A nanobody against the endoribonuclease YbeY

A phenylalanine on a β-strand sits among the helices and loops of this site on YbeY, an endoribonuclease from Candidatus Uhrbacteria. Around it lie tyrosines, small hydrophobic side chains and several acidic residues. The binder is a nanobody, and every structure and binding outcome described here comes from computation, not measurement.

Target sequence: MIVFEVNFGTLKGGQRVPRRRIAAVFGATSRILKLSGRRSVSVAFVNTPAMRQLNEAYHGERGVTDVLAFPSDALSGRDGYLGEIVLHYSRAKQQAQARGVSVRRELDLLLVHGLLHLLGYDHDTDTKRARMFRLQDRILNL

Starting nanobody: DVQLQESGGGLVQAGGSLRLSCAASGSSGRIAYGGWWRQAPGKEREFVARIIGDILTRLADSVKGRFTISIDSAENTLALQMNRLKPEDTAVYYCFAWFGREYWGQGTQVTVSS

Modelled complex:
């Protein structure tokens, strides 16, 4: 079971992913990966300046990205806290348009992607990338 | 190379307050992600607080309502305001911050007398 908090920052009404949708996406991830025990995650939507700062701190690169995942350190993970998923709505919207999908669907993908990173999955090789994308598709029933 | 230095520890009576500060040197970046852990004598390190971009904060249940974590952008420091201190808050407090990887300070002693 994955519980979560969400901070929508300055997002308004229609930009906010329903809490039930986030719960459904995280629930599907937990079921497919057969996760045991209680896990928790924090989700935040940030503006461009905040994402730039976080991306520079995380990757050492300038600019903005669509999602960052900040895993809990080894000791804080003992209580089931996985870490933080931070999203940038405007970048996700831009990517959704480029991919020909709804913003809602793109945000679902980014939430799953961030959660898989917090769970220790990565995509630093072509083989791992393909495996991770197949897993994301299963979770999102695509 | 990044170095983190804690300050603001000391001896305080129960019910009192302290403010810990953590400064980064040797980095070209600003603190955007960090936190505090503590270790009491004879115990394992325990989580106290973490902050992401001055937006997302998480506090351990034992300190909720008493402690506040923040980032001072002007000074590029990570702060922990500790109010209504109890003897069980006695520990060495370690800051951490992320600059491509996790960095840790050497710790500062907080002692709360009854």
């Amino acid at each position: 079971m994955i519980v979560f908090e969400v901070n929508f920052g300055t997002l308004k009404g229609g930009q906010r992913v329903p809490r039930r949708r986030i719960a459904a996406v995280f629930g599907a991830t937990s079921r497919i990966l057969k996760l045991s025990g209680r896990r928790s995650v924090s989700v935040a939507f940030v503006n461009t300046p905040a994402m730039r700062q976080l991306n520079e701190a995380y990757h050492g690169e300038r600019g903005v990205t669509d999602v960052l995942a900040f895993p809990s350190d080894a000791l804080s993970g003992r209580d089931g806290y996985l870490g933080e998923i931070v999203l940038h709505y405007s970048r996700a919207k831009q990517q959704a348009q480029a991919r020909g999908v709804s913003v809602r669907r793109e945000l679902d993908l980014l939430l799953v992607h961030g959660l898989l990173h917090l769970l220790g999955y990565d995509h630093d090789t072509d083989t791992k990338r393909a495996r991770m994308f197949r897993l994301q598709d299963r979770i999102l029933n695509l | 190379d990044v170095q983190l230095q804690e300050s603001g520890g000391g001896l305080v009576q129960a019910g009192g307050s302290l403010r810990l500060s953590c400064a980064a040197s040797g980095s070209s970046g600003r603190i955007a992600y960090g936190g505090w852990w503590r270790q009491a004598p004879g115990k394992e390190r325990e989580f106290v607080a973490r902050i992401i971009g001055d937006i997302l904060t998480r506090l351990a249940d034992s300190v909720k309502g008493r402690f506040t974590i923040s980032i001072d952008s002007a000074e590029n420091t990570l702060a922990l305001q500790m109010n209504r201190l109890k003897p069980e808050d006695t520990a060495v407090y370690y800051c951490f911050a992320w600059f491509g990887r996790e960095y840790w300070g050497q710790g500062t002693q907080v002692t709360v007398s009854s």

Residues are numbered sequentially along each chain, not by an antibody scheme. Each variant is compared with the parent sequence, meaning the best design up to that point.

1. R50->T shortens a CDR2 arginine that forms a salt bridge with target E84, hydrogen-bonds to the backbone of P71 and lies against Y81. Computed binding goes down, and the parent sequence stays. The variant has no reliable pose, so its contacts cannot be read, but threonine presumably lacks both the reach and the charge to do the arginine's work.

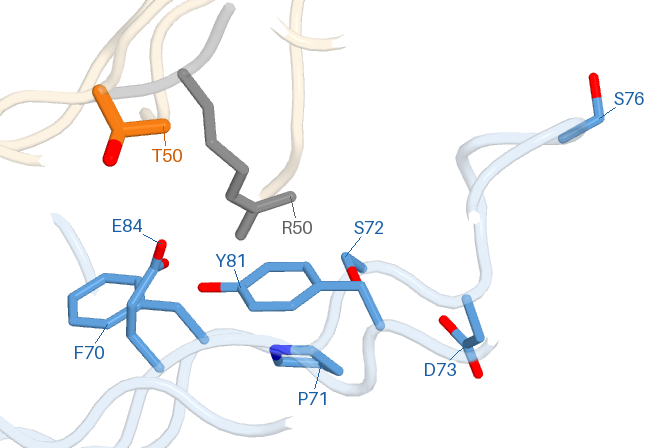
R50->T near target F70, P71, Y81 and E84, with the old side chain in gray, the new one in orange and target residues in blue. The close-ups each come from a single predicted structure, whose polar contacts are dashed; some don't hold up in repeat predictions, and the text doesn't count them.

2. R58->H replaces another CDR2 arginine, which pairs with target D79 and rests on Y81. The result is a large predicted gain, and H58 enters the parent sequence. Histidine keeps the Y81 contact but gives up the salt bridge, while binder R50 loses its close packing with E84 and keeps the charge pairing. Losses alone cannot explain the gain, though a compact ring may suit Y81 better than a long, flexible chain does.

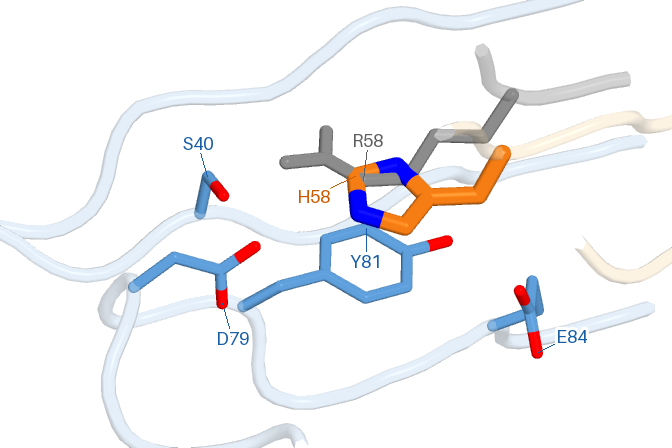
R58->H with target S40, D79, Y81 and E84.

3. W98->Q removes the CDR3 tryptophan that leans against target Y58. Predicted binding is reduced, so the tryptophan stays. Glutamine touches A57 instead, and a narrow polar side chain is probably a poor substitute for a broad aromatic surface beside the tyrosine.

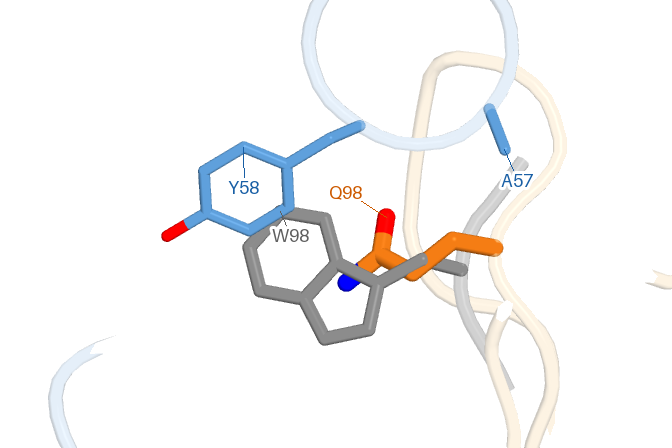
W98->Q beside target A57 and Y58.

4. R50->N puts a short amide in place of the arginine, which in the current parent bonds to the backbone of target F70 and P71 as well as pairing with E84. This is predicted to diminish binding sharply and is dropped. No dependable pose emerges. Asparagine can donate hydrogen bonds, but it is neutral and likely too short to span these partners.

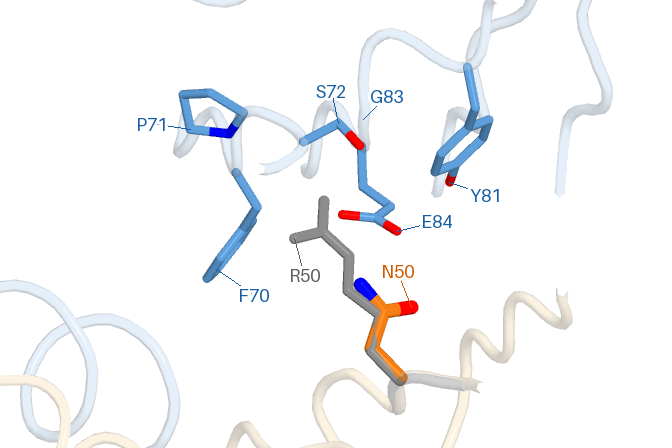
R50->N, laid onto the parent's pose, near target F70, P71 and E84.

5. Y33->N changes the CDR1 tyrosine, which now contacts target Y58 and F70. A large predicted loss follows, and the tyrosine is retained. The complex cannot be modelled with confidence, plausibly because a small polar residue leaves those aromatic rings without a hydrophobic partner.

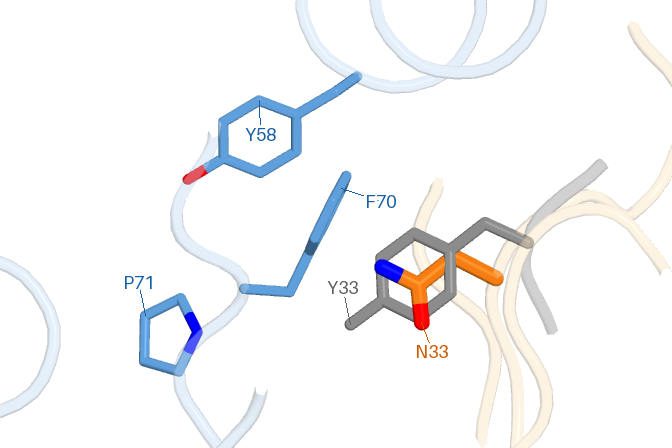
Y33->N with target Y58, F70 and P71.

6. G100->L adds a side chain to a CDR3 glycine whose backbone hydrogen-bonds to that of target A57. The mutation is predicted to be damaging and is not kept. The backbone bond survives and leucine reaches target H59, while binder W37 loses contact with D73. These changes offer no clear explanation for the drop.

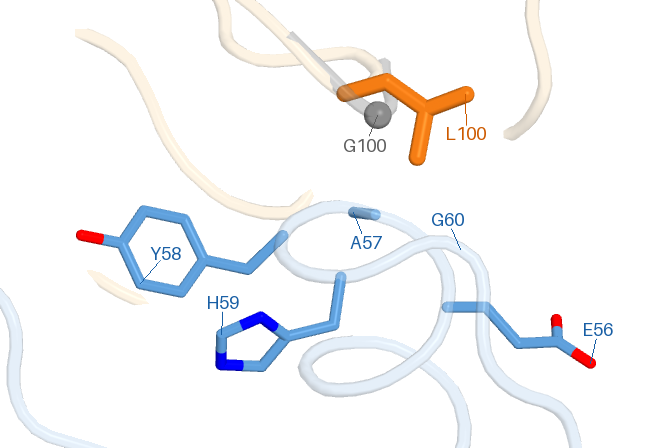
G100->L alongside target A57, H59 and G60.

7. Y33->W enlarges the ring that meets target Y58 and F70. Computed binding goes down steeply, leaving the parent sequence as it was. Tryptophan touches the same residues, so the contacts do not show the cause, but the indole may be too bulky to sit comfortably there.

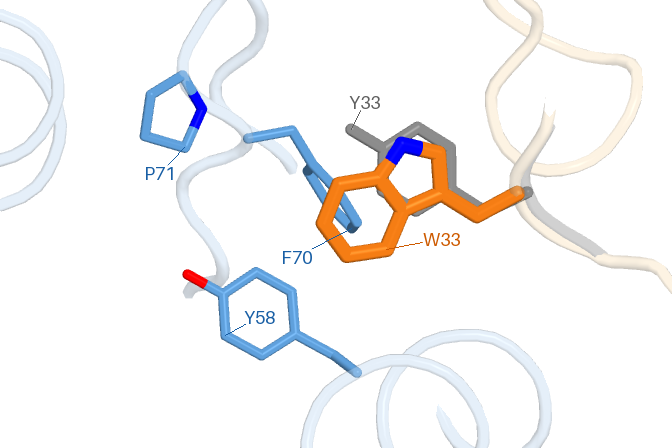
Y33->W next to target Y58, F70 and P71.

8. Y33->F takes only the hydroxyl off that same ring against target Y58 and F70. Predicted binding is improved, and F33 joins H58 in the parent sequence. The partners are unchanged. Together with asparagine and tryptophan, this suggests a spot that prefers a nonpolar group of moderate size, where burying a hydroxyl may carry a cost.

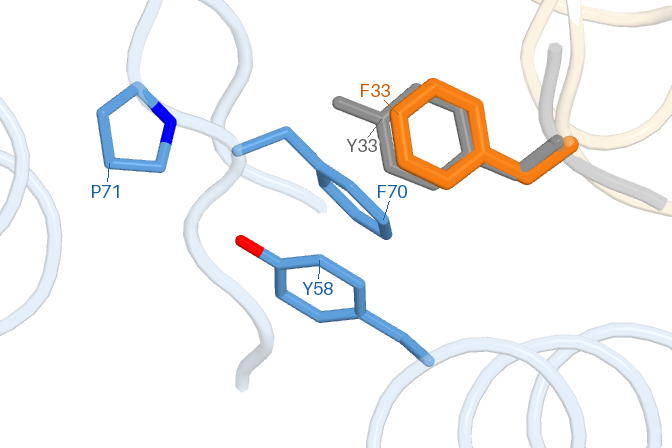
Y33->F with target Y58, F70 and P71.

9. G53->L introduces a side chain at a CDR2 glycine that only grazes target L54. It is predicted to boost binding and is carried forward. Leucine settles against A50 and L54 on the target helix, probably covering hydrophobic surface that glycine leaves open. Binder F47 also regains contact with S76, and the backbone of I55 recovers its hydrogen bond to N7, so the benefit may extend beyond the new side chain.

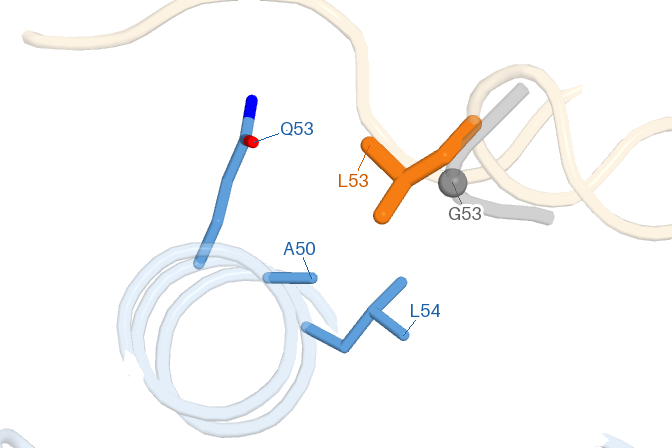
G53->L at target A50, Q53 and L54.

10. H58->L swaps the ring resting on target Y81 for a branched aliphatic group. Predicted binding is greatly reduced, and histidine stays. Leucine still meets Y81, but other contacts shift: binder W37 trades D73 for A74, F47 trades S76 for L75, and L53 picks up Q53. Since arginine and leucine both fare much worse, histidine's flat, polar ring seems to matter more than simply touching Y81.

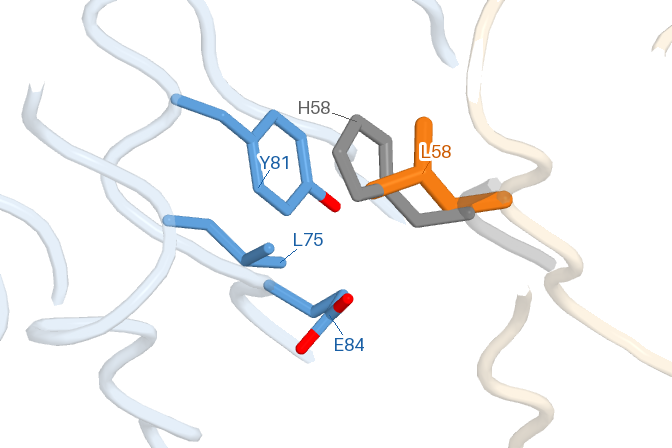
H58->L with target L75, Y81 and E84.

11. I31->H alters a CDR1 residue that scarcely reaches target Q53. Predicted binding is essentially unchanged, and the parent keeps isoleucine. Histidine is just as marginal, and the only addition is a contact between binder R50 and target S72. The position is probably too peripheral for this swap to matter.

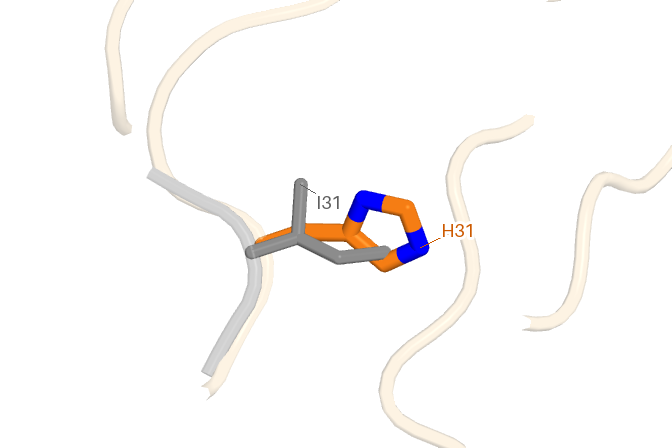
I31->H, with no target residue close enough to be drawn.

12. R50->Q offers a longer amide in place of the arginine linking target E84 with the F70 and P71 backbone. The outcome is a predicted loss, so arginine remains. Glutamine hydrogen-bonds to E84, but the salt bridge and backbone bonds are gone, and binder W37 slips off L75. All three replacements point to a need for arginine's combination of length, charge and hydrogen-bond donors.

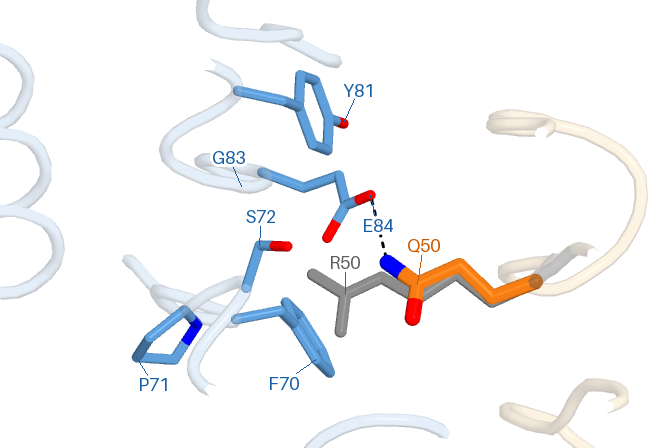
R50->Q near target F70, P71 and E84.

13. F33->L removes the aromatic ring from the contact with target Y58 and F70. The mutation is predicted to be tolerated, without an advantage, so phenylalanine stays. Leucine reaches both rings, although binder F47 loses S76. Hydrophobicity and size appear to count for more here than aromatic character.

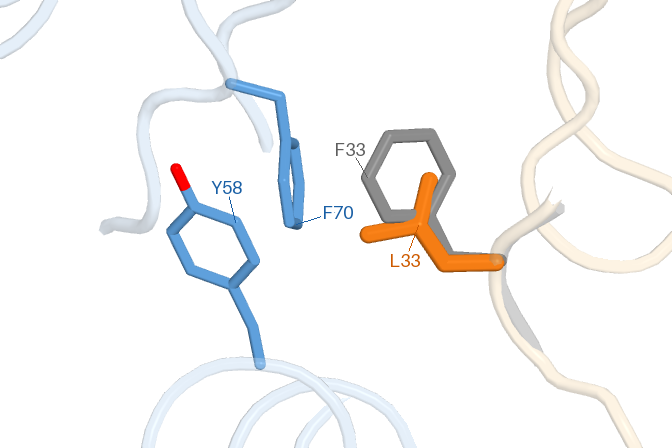
F33->L against target Y58 and F70.

14. G100->N places a polar side chain on the residue whose backbone bonds to target A57. Computed binding holds about level, and glycine is retained. Asparagine preserves that bond, touches G60 and hydrogen-bonds to its backbone. Elsewhere binder R50 gains S72, while W37 loses L75 and F47 loses S76, so the gains and losses may cancel.

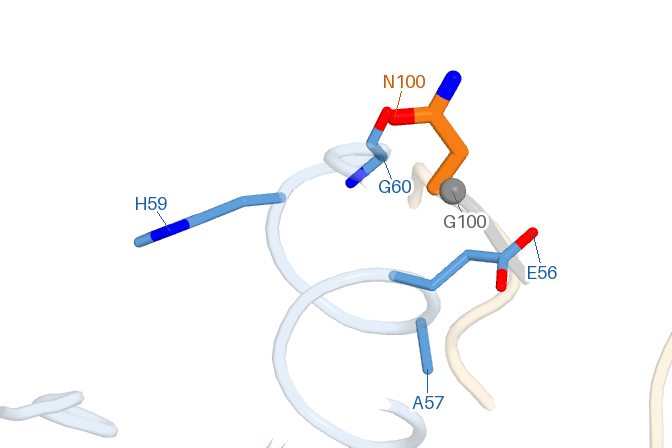
G100->N with target E56, A57, H59 and G60.

15. G100->I tries a β-branched side chain at the same backbone link to target A57. Predicted binding is about the same, and the parent sequence stands. The link persists and isoleucine touches G60; binder L53 gains Q53, while W37 loses D73 and F47 loses S76. Both tolerated replacements contact G60, whereas leucine contacts H59, which hints that the direction of the side chain matters.

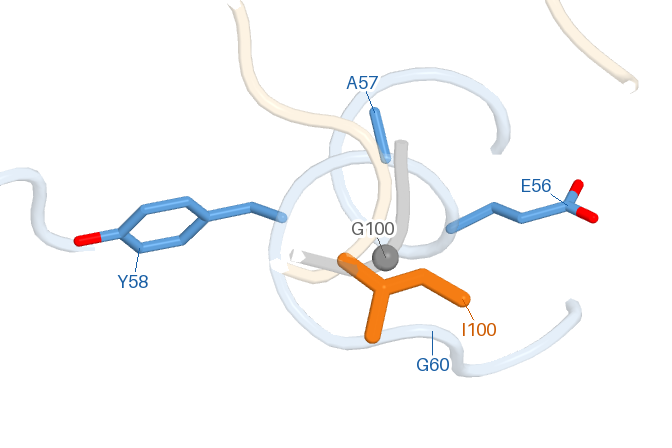
G100->I with target E56, A57, Y58 and G60.

The best design is variant 9, which carries R58->H, Y33->F and G53->L. Its predicted binding is far better than that of the starting nanobody, and its interface is modelled with confidence.

Final nanobody: DVQLQESGGGLVQAGGSLRLSCAASGSSGRIAFGGWWRQAPGKEREFVARIILDILTHLADSVKGRFTISIDSAENTLALQMNRLKPEDTAVYYCFAWFGREYWGQGTQVTVSS

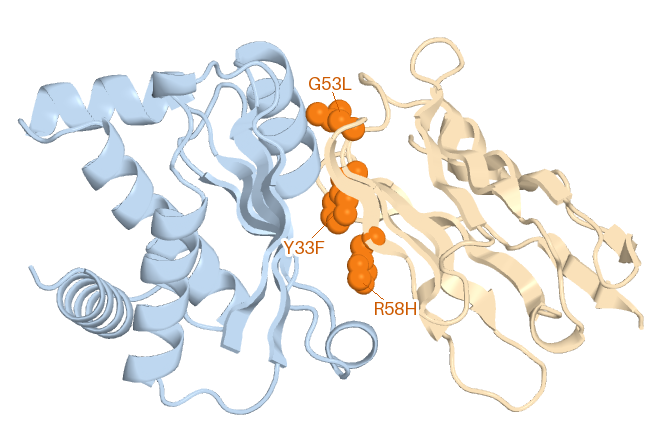
The final complex, with the target in pale blue, the binder in pale orange and the side chains that differ from the start as orange spheres.

For this target, the predictions favor a binder that covers the hydrophobic surface and satisfies the polar groups beside it. Target Y58 and F70 call for a medium-sized nonpolar residue at binder position 33, phenylalanine or leucine, with tryptophan at 98 also against Y58. Leucine at 53 suits target A50 and L54, arginine at 50 ties E84 to the F70 and P71 backbone, and histidine at 58 is the best partner tried for Y81. Binder I52, I55 and L56 in CDR2 and framework W37 and F47 also line the interface, though they remain untested, as does D61, which sits near the like charge of target D79.

The predictions disfavor shorter neutral residues at 50, asparagine or tryptophan at 33, glutamine at 98, arginine or leucine at 58, and leucine at 100. Glycine is enough at 100, where the backbone makes the bond to target A57. Extra contacts there bring no predicted gain, and the best design does without the salt bridge to D79, so how well a side chain fits appears to matter more than how much it touches.